The target is UPF0178 protein PM10SUCC1_16590, from Fusobacteriia.

Target sequence: MRIIVDADACPKGAKKACEEQAARYGVDLVMVVDEAHELSGDFEVVQVGQGNDSVDYRITTMCEPGDIVVTQDYGLASILLERAGGVIHPKGMIYNIFNIESLMFQRHMGQKARKAGKRTKGPKKRTTEDDREFERNLISLLERIKK

Starting minibinder sequence: HKPTYRQRFVSDLFKFLRKAENGILDEERFKKLKSYADNGSGKDADEIKRTFEVIERIYKRAQ

Here is the predicted structure of the unmutated complex.
Amino acid sequence: MRIIVDADACPKGAKKACEEQAARYGVDLVMVVDEAHELSGDFEVVQVGQGNDSVDYRITTMCEPGDIVVTQDYGLASILLERAGGVIHPKGMIYNIFNIESLMFQRHMGQKARKAGKRTKGPKKRTTEDDREFERNLISLLERIKK
Amino acid sequence: HKPTYRQRFVSDLFKFLRKAENGILDEERFKKLKSYADNGSGKDADEIKRTFEVIERIYKRAQ
Repeated sequence: MRIIVDADACPKGAKKACEEQAARYGVDLVMVVDEAHELSGDFEVVQVGQGNDSVDYRITTMCEPGDIVVTQDYGLASILLERAGGVIHPKGMIYNIFNIESLMFQRHMGQKARKAGKRTKGPKKRTTEDDREFERNLISLLERIKK
Repeated sequence: HKPTYRQRFVSDLFKFLRKAENGILDEERFKKLKSYADNGSGKDADEIKRTFEVIERIYKRAQ
């Protein structure tokens, strides 16, 4: 079991929670990035960049049953839902078929409104409550899978 | 080196989803994805079938 992070789009607070909980539960942490970065810590860095790989594609090919994937990309989450042990948004939402359907609808309505020149709600700024919610739900996933 | 059956399914699924994000429902690729789900065998067949059912639920039930 590993925690696999779509790291280019993952907020610092969520990355920190991943490092802390991976250490606590004794599981491997993998950060997947599309740029060369000087990242160090108790985690592996997988860089994509050359060839046909993207971060999303690499994560789908490396993911095994029992892995936890952290991503804000609803498309990636929909692909992984039946393979991963769990997929979690950096704001703490654990993906399932029902909330993915709702989120895809919200994204569609947002794009439609922007094409019509209307202002829409953008993503809300991340808060300390988002950090706590992510940590809480990450722990819940780790407890469920470790059993 | 040749992509696995699952890797081909995932690759086509990403192409479908990218067009869908731009408001384009790629019906030809949807049929190809269904073919992967209907004709798959081996250890990944159930995963591919269940994944396609999620995609079908999202994009065909919304019609």

All structures and binding changes described here are computed predictions, not measurements.

Does the binder swap D44L do anything to binding at all?

Result: Yes, it is predicted to weaken binding greatly. In the starting design, which remains the current lead, D44 on helix 3 forms a salt bridge with target R83. Leucine cannot pair with that charge, and the variant has no reliable bound position.

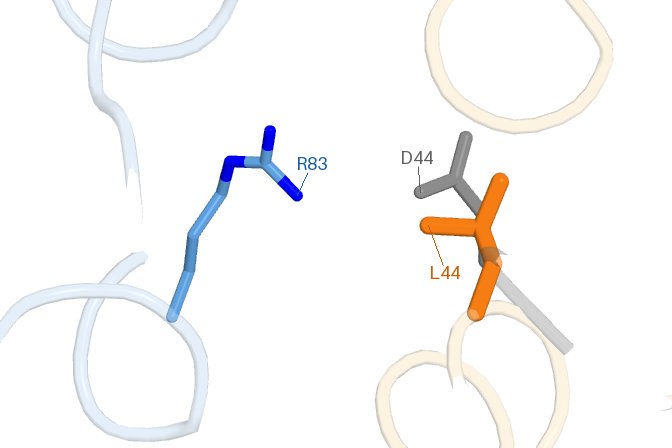
D44L beside target R83, with the old side chain in gray, the new one in orange and target residues in blue. Here and below, any dashes link polar atoms that lie close in one sampled model; the text goes by what most predictions agree on, which may be fewer bonds.

Does T51W improve binding, or is it a liability?

Result: It is a major liability in the prediction. T51 on binder helix 3 only grazes target S78, I79 and E82. With tryptophan there is no convincing placement of the binder, which suggests too little room for so large a ring.

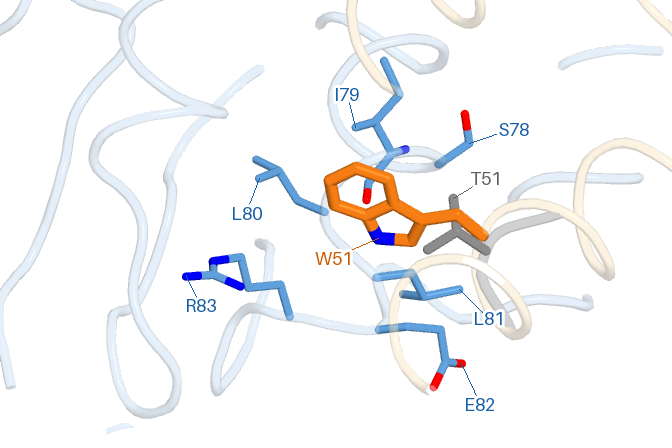
T51W laid onto the earlier design's pose, with target residues S78 through R83.

Is the Q7E variant a stronger or weaker binder than the current lead?

Result: Neither; it is predicted to be about on par, and the swap is not kept. Q7 on binder helix 1 brushes target Y57 and T61, while the similarly sized glutamate rests against T61 without evident benefit.

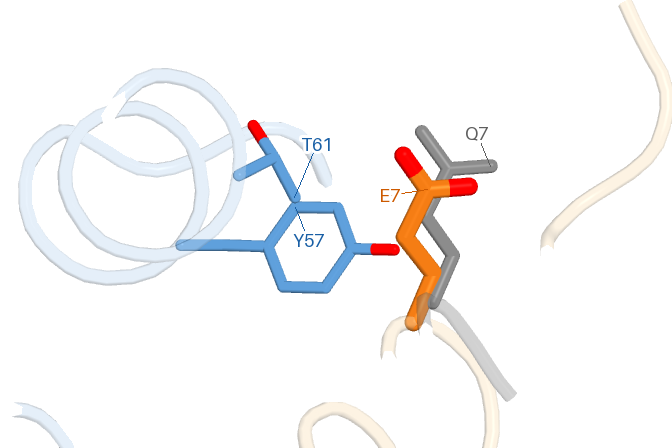
Q7E with target Y57 and T61.

What would you expect V10T to do to the strength of binding, if anything?

Result: Probably weaken it, according to the prediction. V10 on binder helix 1 nestles against target Y57, T60 and I79, whereas the variant cannot be placed with confidence. Threonine has nearly the same shape, so the likely cost is a polar hydroxyl in a largely nonpolar spot.

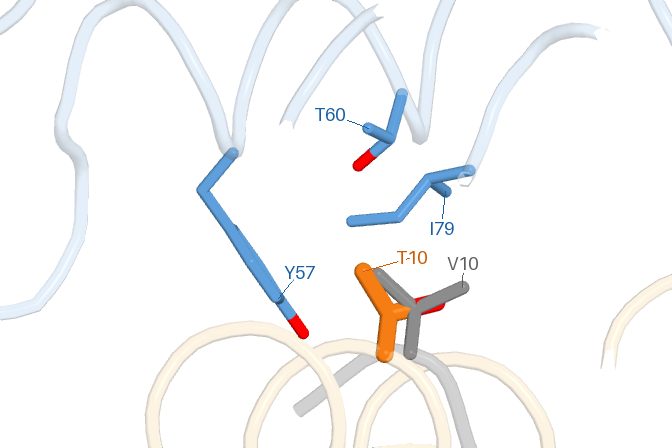
V10T with target Y57, T60 and I79.

Does V10K weaken binding?

Result: Yes, predicted binding falls sharply. Valine's fit against target Y57, T60 and I79 gives way to an uncertain complex. Lysine is both longer and charged, so it probably suits this patch even less than threonine does.

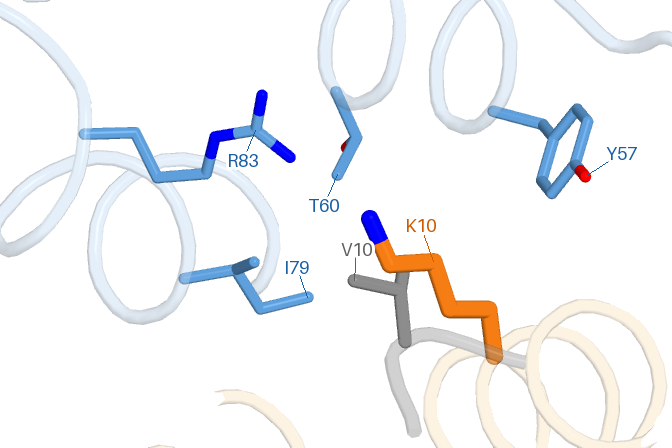
V10K with target Y57, T60, I79 and R83.

Could R18M weaken the interaction with the target?

Result: Yes, it is expected to. Neither arginine nor methionine at this position on binder helix 1 makes a consistent contact with the target, so the contacts do not explain the loss.

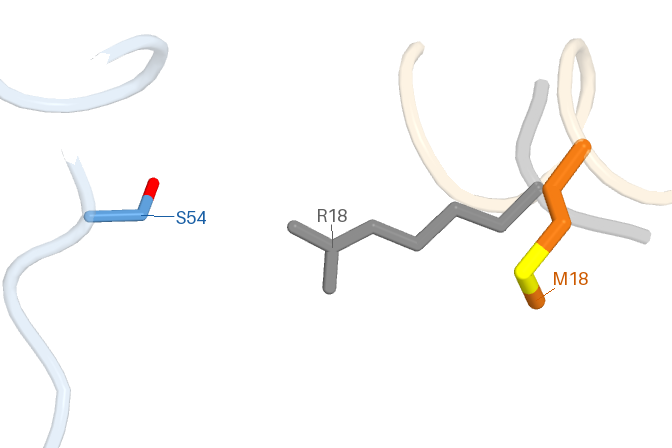
R18M with target S54.

Does V54L have any effect on binding?

Result: Yes, it greatly strengthens predicted binding, and this variant becomes the current lead. V54 on binder helix 3 scarcely reaches target I97, but leucine settles against target S78 and I100. Its extra length probably fills space that valine leaves empty. Helix 1 gains contacts too: binder L17 meets target M104, and binder R18 forms a salt bridge with target D73.

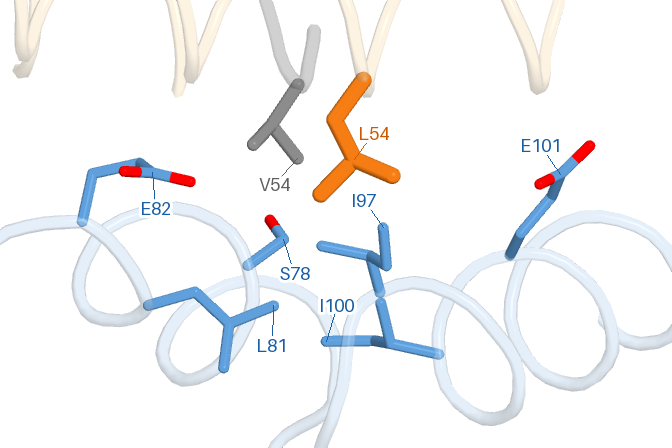
V54L with target S78, L81, E82, I97, I100 and E101.

Does L17Y help binding, or is it a liability?

Result: It is a predicted liability. L17 on binder helix 1 lies against target G75, I79 and M104, and tyrosine keeps G75 and M104 but loses I79. Some contacts appear elsewhere, including a salt bridge from binder E21 to target R107, but binder F14, R57 and I58 lose their packing against target Y57, E101 and F105, respectively. The larger ring may force the interface to shift.

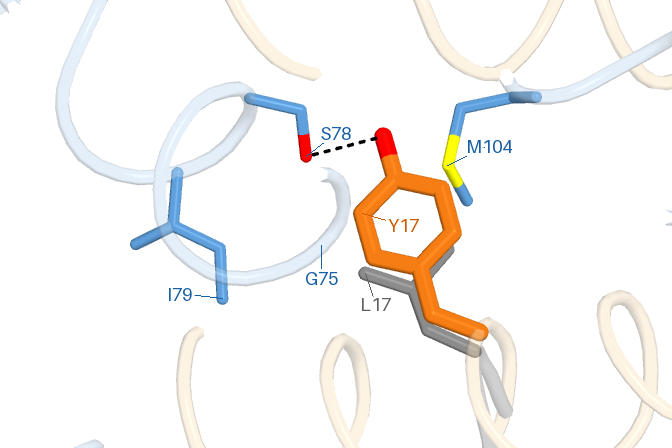
L17Y with target G75, S78, I79 and M104.

Does the D44S variant bind more strongly or more weakly than the current lead?

Result: Far more weakly, as modelled. Serine gives up the salt bridge to target R83 with no lasting contact in its place, and binder L17 parts from target M104. Since polar serine and nonpolar leucine both fare badly here, aspartate's negative charge is probably what matters.

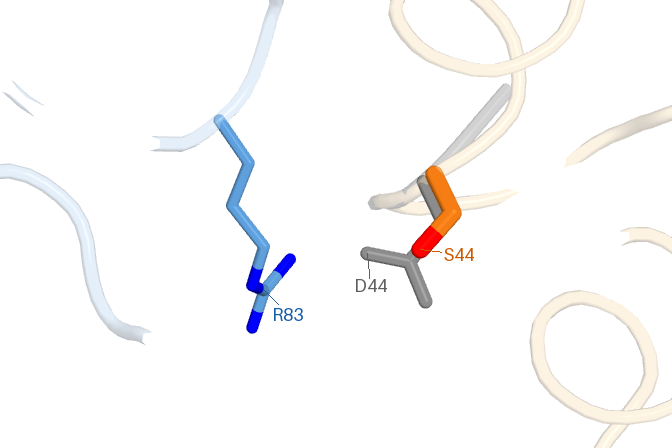
D44S with target R83.

What, if anything, would you expect S11W to do to binding?

Result: It is predicted to weaken it. S11 on binder helix 1 skims target Y57, and tryptophan packs against that ring more fully. Binder L54 also reaches target E101, but binder L17 and E21 lose their packing against target M104 and R107, respectively. The local gain may come at the expense of the fit farther along the helix.

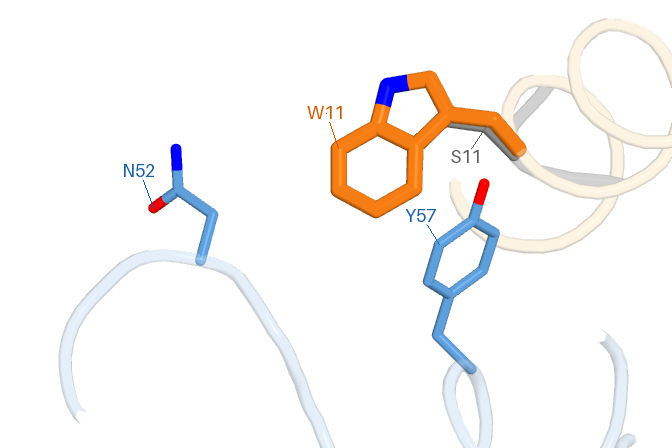
S11W with target N52 and Y57.

Does G40A weaken binding?

Result: No, it strengthens predicted binding and joins V54L in the current lead. Position 40 sits in a binder loop, where neither residue holds a contact with the target, although distant binder A62 now meets target F105. Alanine is less flexible than glycine and may steady the loop, but the contacts do not establish a cause.

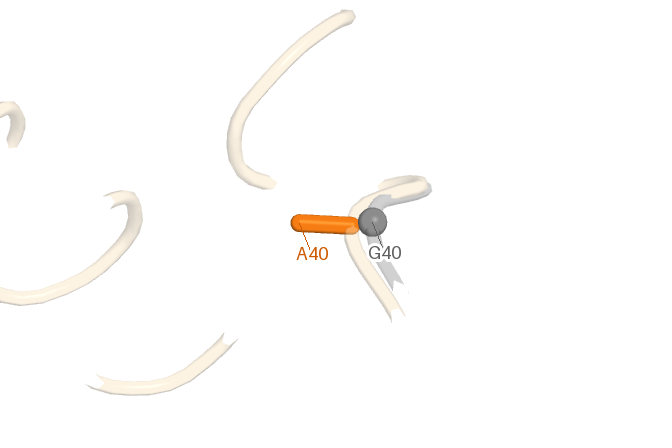
G40A, with no target residue close enough to be drawn.

Could F14L weaken the interaction?

Result: Unlikely; computed binding stays similar, and the current lead keeps F14. On helix 1, this phenylalanine covers target D56, Y57, T60, L76 and I79, while leucine retains D56, Y57 and I79. Binder A20 and L25 lose touch with target H108, but other contacts form, including a backbone hydrogen bond between binder E21 and target Q111. A smaller hydrophobic side chain appears to be enough here.

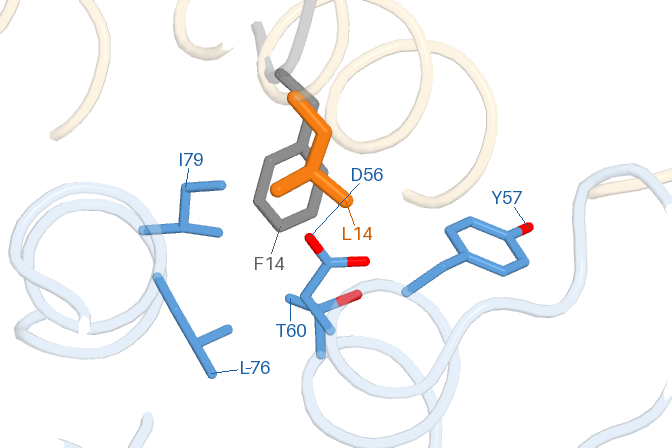
F14L with target D56, Y57, T60, L76 and I79.

Does I58F change binding at all?

Result: Not really; it is predicted to be neutral and is not carried forward. I58 on binder helix 3 leans on target E101 and M104, whereas phenylalanine lies against M104, F105 and H108. Binder E21 and L54 also pick up target Y74 and E101, respectively. The ring seems to trade one workable fit for another.

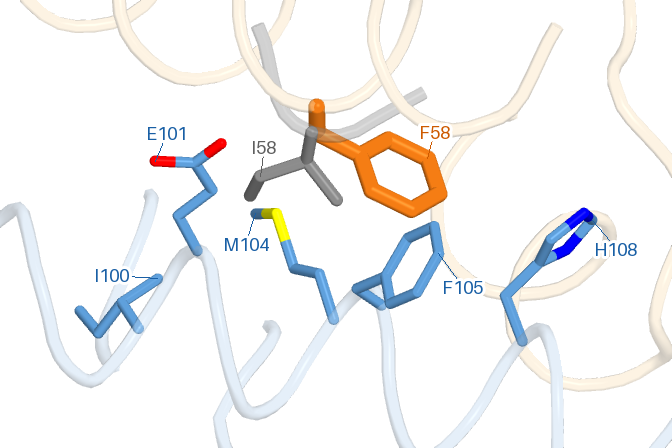
I58F with target I100, E101, M104, F105 and H108.

With V54L and G40A in place, does Q7E improve binding, or is it a liability?

Result: Neither; it is again neutral in the prediction, and Q7 stays. Both side chains rest on target T61, though in the variant binder F14 loses target Y57 and binder A62 loses target F105. The added charge appears to matter little.

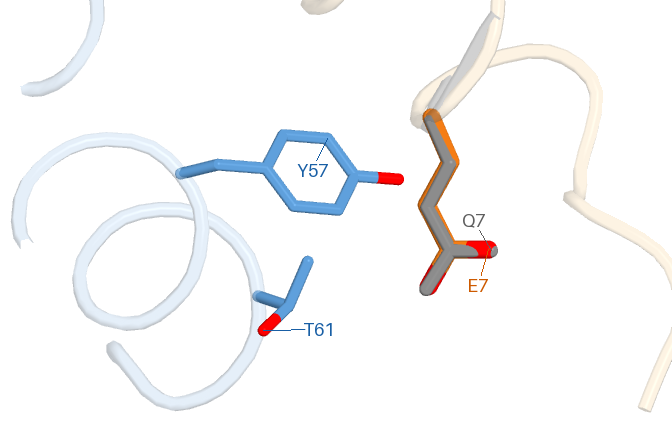
Q7E with target Y57 and T61.

Is the R18Y variant a stronger or weaker binder than the current lead?

Result: Much weaker, by prediction. In the current lead, R18 forms salt bridges with target D56 and D73. Tyrosine offers this acidic patch no positive charge, which probably explains why no dependable bound arrangement emerges.

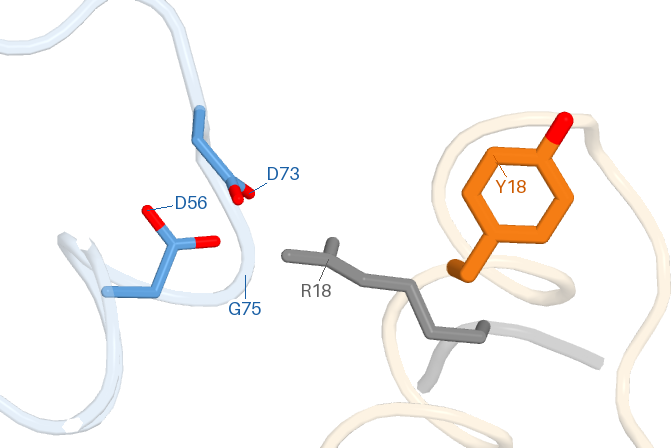
R18Y with target D56, D73 and G75.

What would you expect A20Y to do to binding strength, if anything?

Result: It is expected to strengthen it, and the swap is kept. A20 on binder helix 1 makes only a backbone hydrogen bond to target H108. Tyrosine preserves that bond and lays its ring against target M104, F105 and H108, a surface that plausibly suits an aromatic partner. Binder L25 loses H108, but binder E21 gains a hydrogen bond to the backbone of target G75, and binder L54 and R61 meet target I97 and E101, respectively.

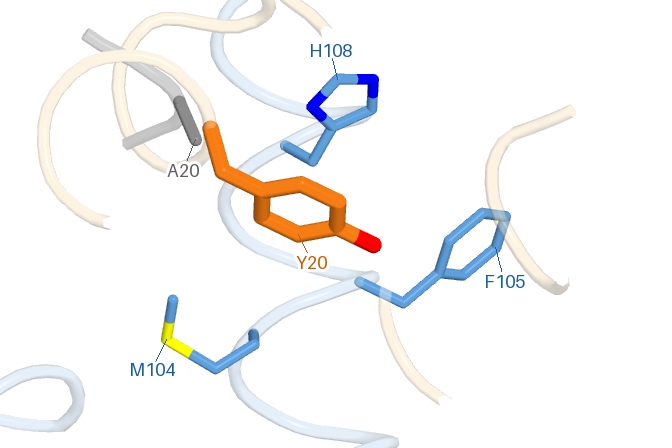
A20Y with target M104, F105 and H108.

The best design overall carries V54L, G40A and A20Y. It is predicted to bind far better than the starting design, with a confidently modelled interface.

Final sequence: HKPTYRQRFVSDLFKFLRKYENGILDEERFKKLKSYADNASGKDADEIKRTFELIERIYKRAQ

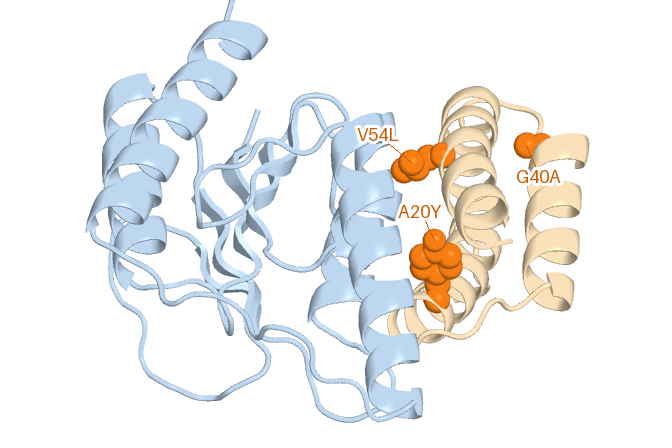
The whole final complex, with the target in pale blue, the binder in pale orange and the side chains that differ from the start as orange spheres.

Against this target, the predictions favor a binder whose helices 1 and 3 present a nonpolar face flanked by matched charges. Binder V10, L13, F14 and L17 gather around target I79, with valine preferred at position 10, leucine preferred at 17, and either phenylalanine or leucine accepted at 14. Leucine at 54 reaches target S78, I97 and I100, and tyrosine at 20 covers target M104, F105 and H108. Binder position 58 takes isoleucine or phenylalanine, position 7 takes glutamine or glutamate, and alanine is favored over glycine at loop position 40.

The best-supported charges are binder D44 opposite target R83, and binder R18 opposite target D56 and D73. The final model also pairs binder E47 with target R83, binder R50 with target E82, and binder R57 and R61 with target E101, though no swap tests these. The predictions argue against removing the charge at binder position 18 or 44, placing a polar or charged side chain at 10, and putting bulky aromatic rings at 11, 17 or 51.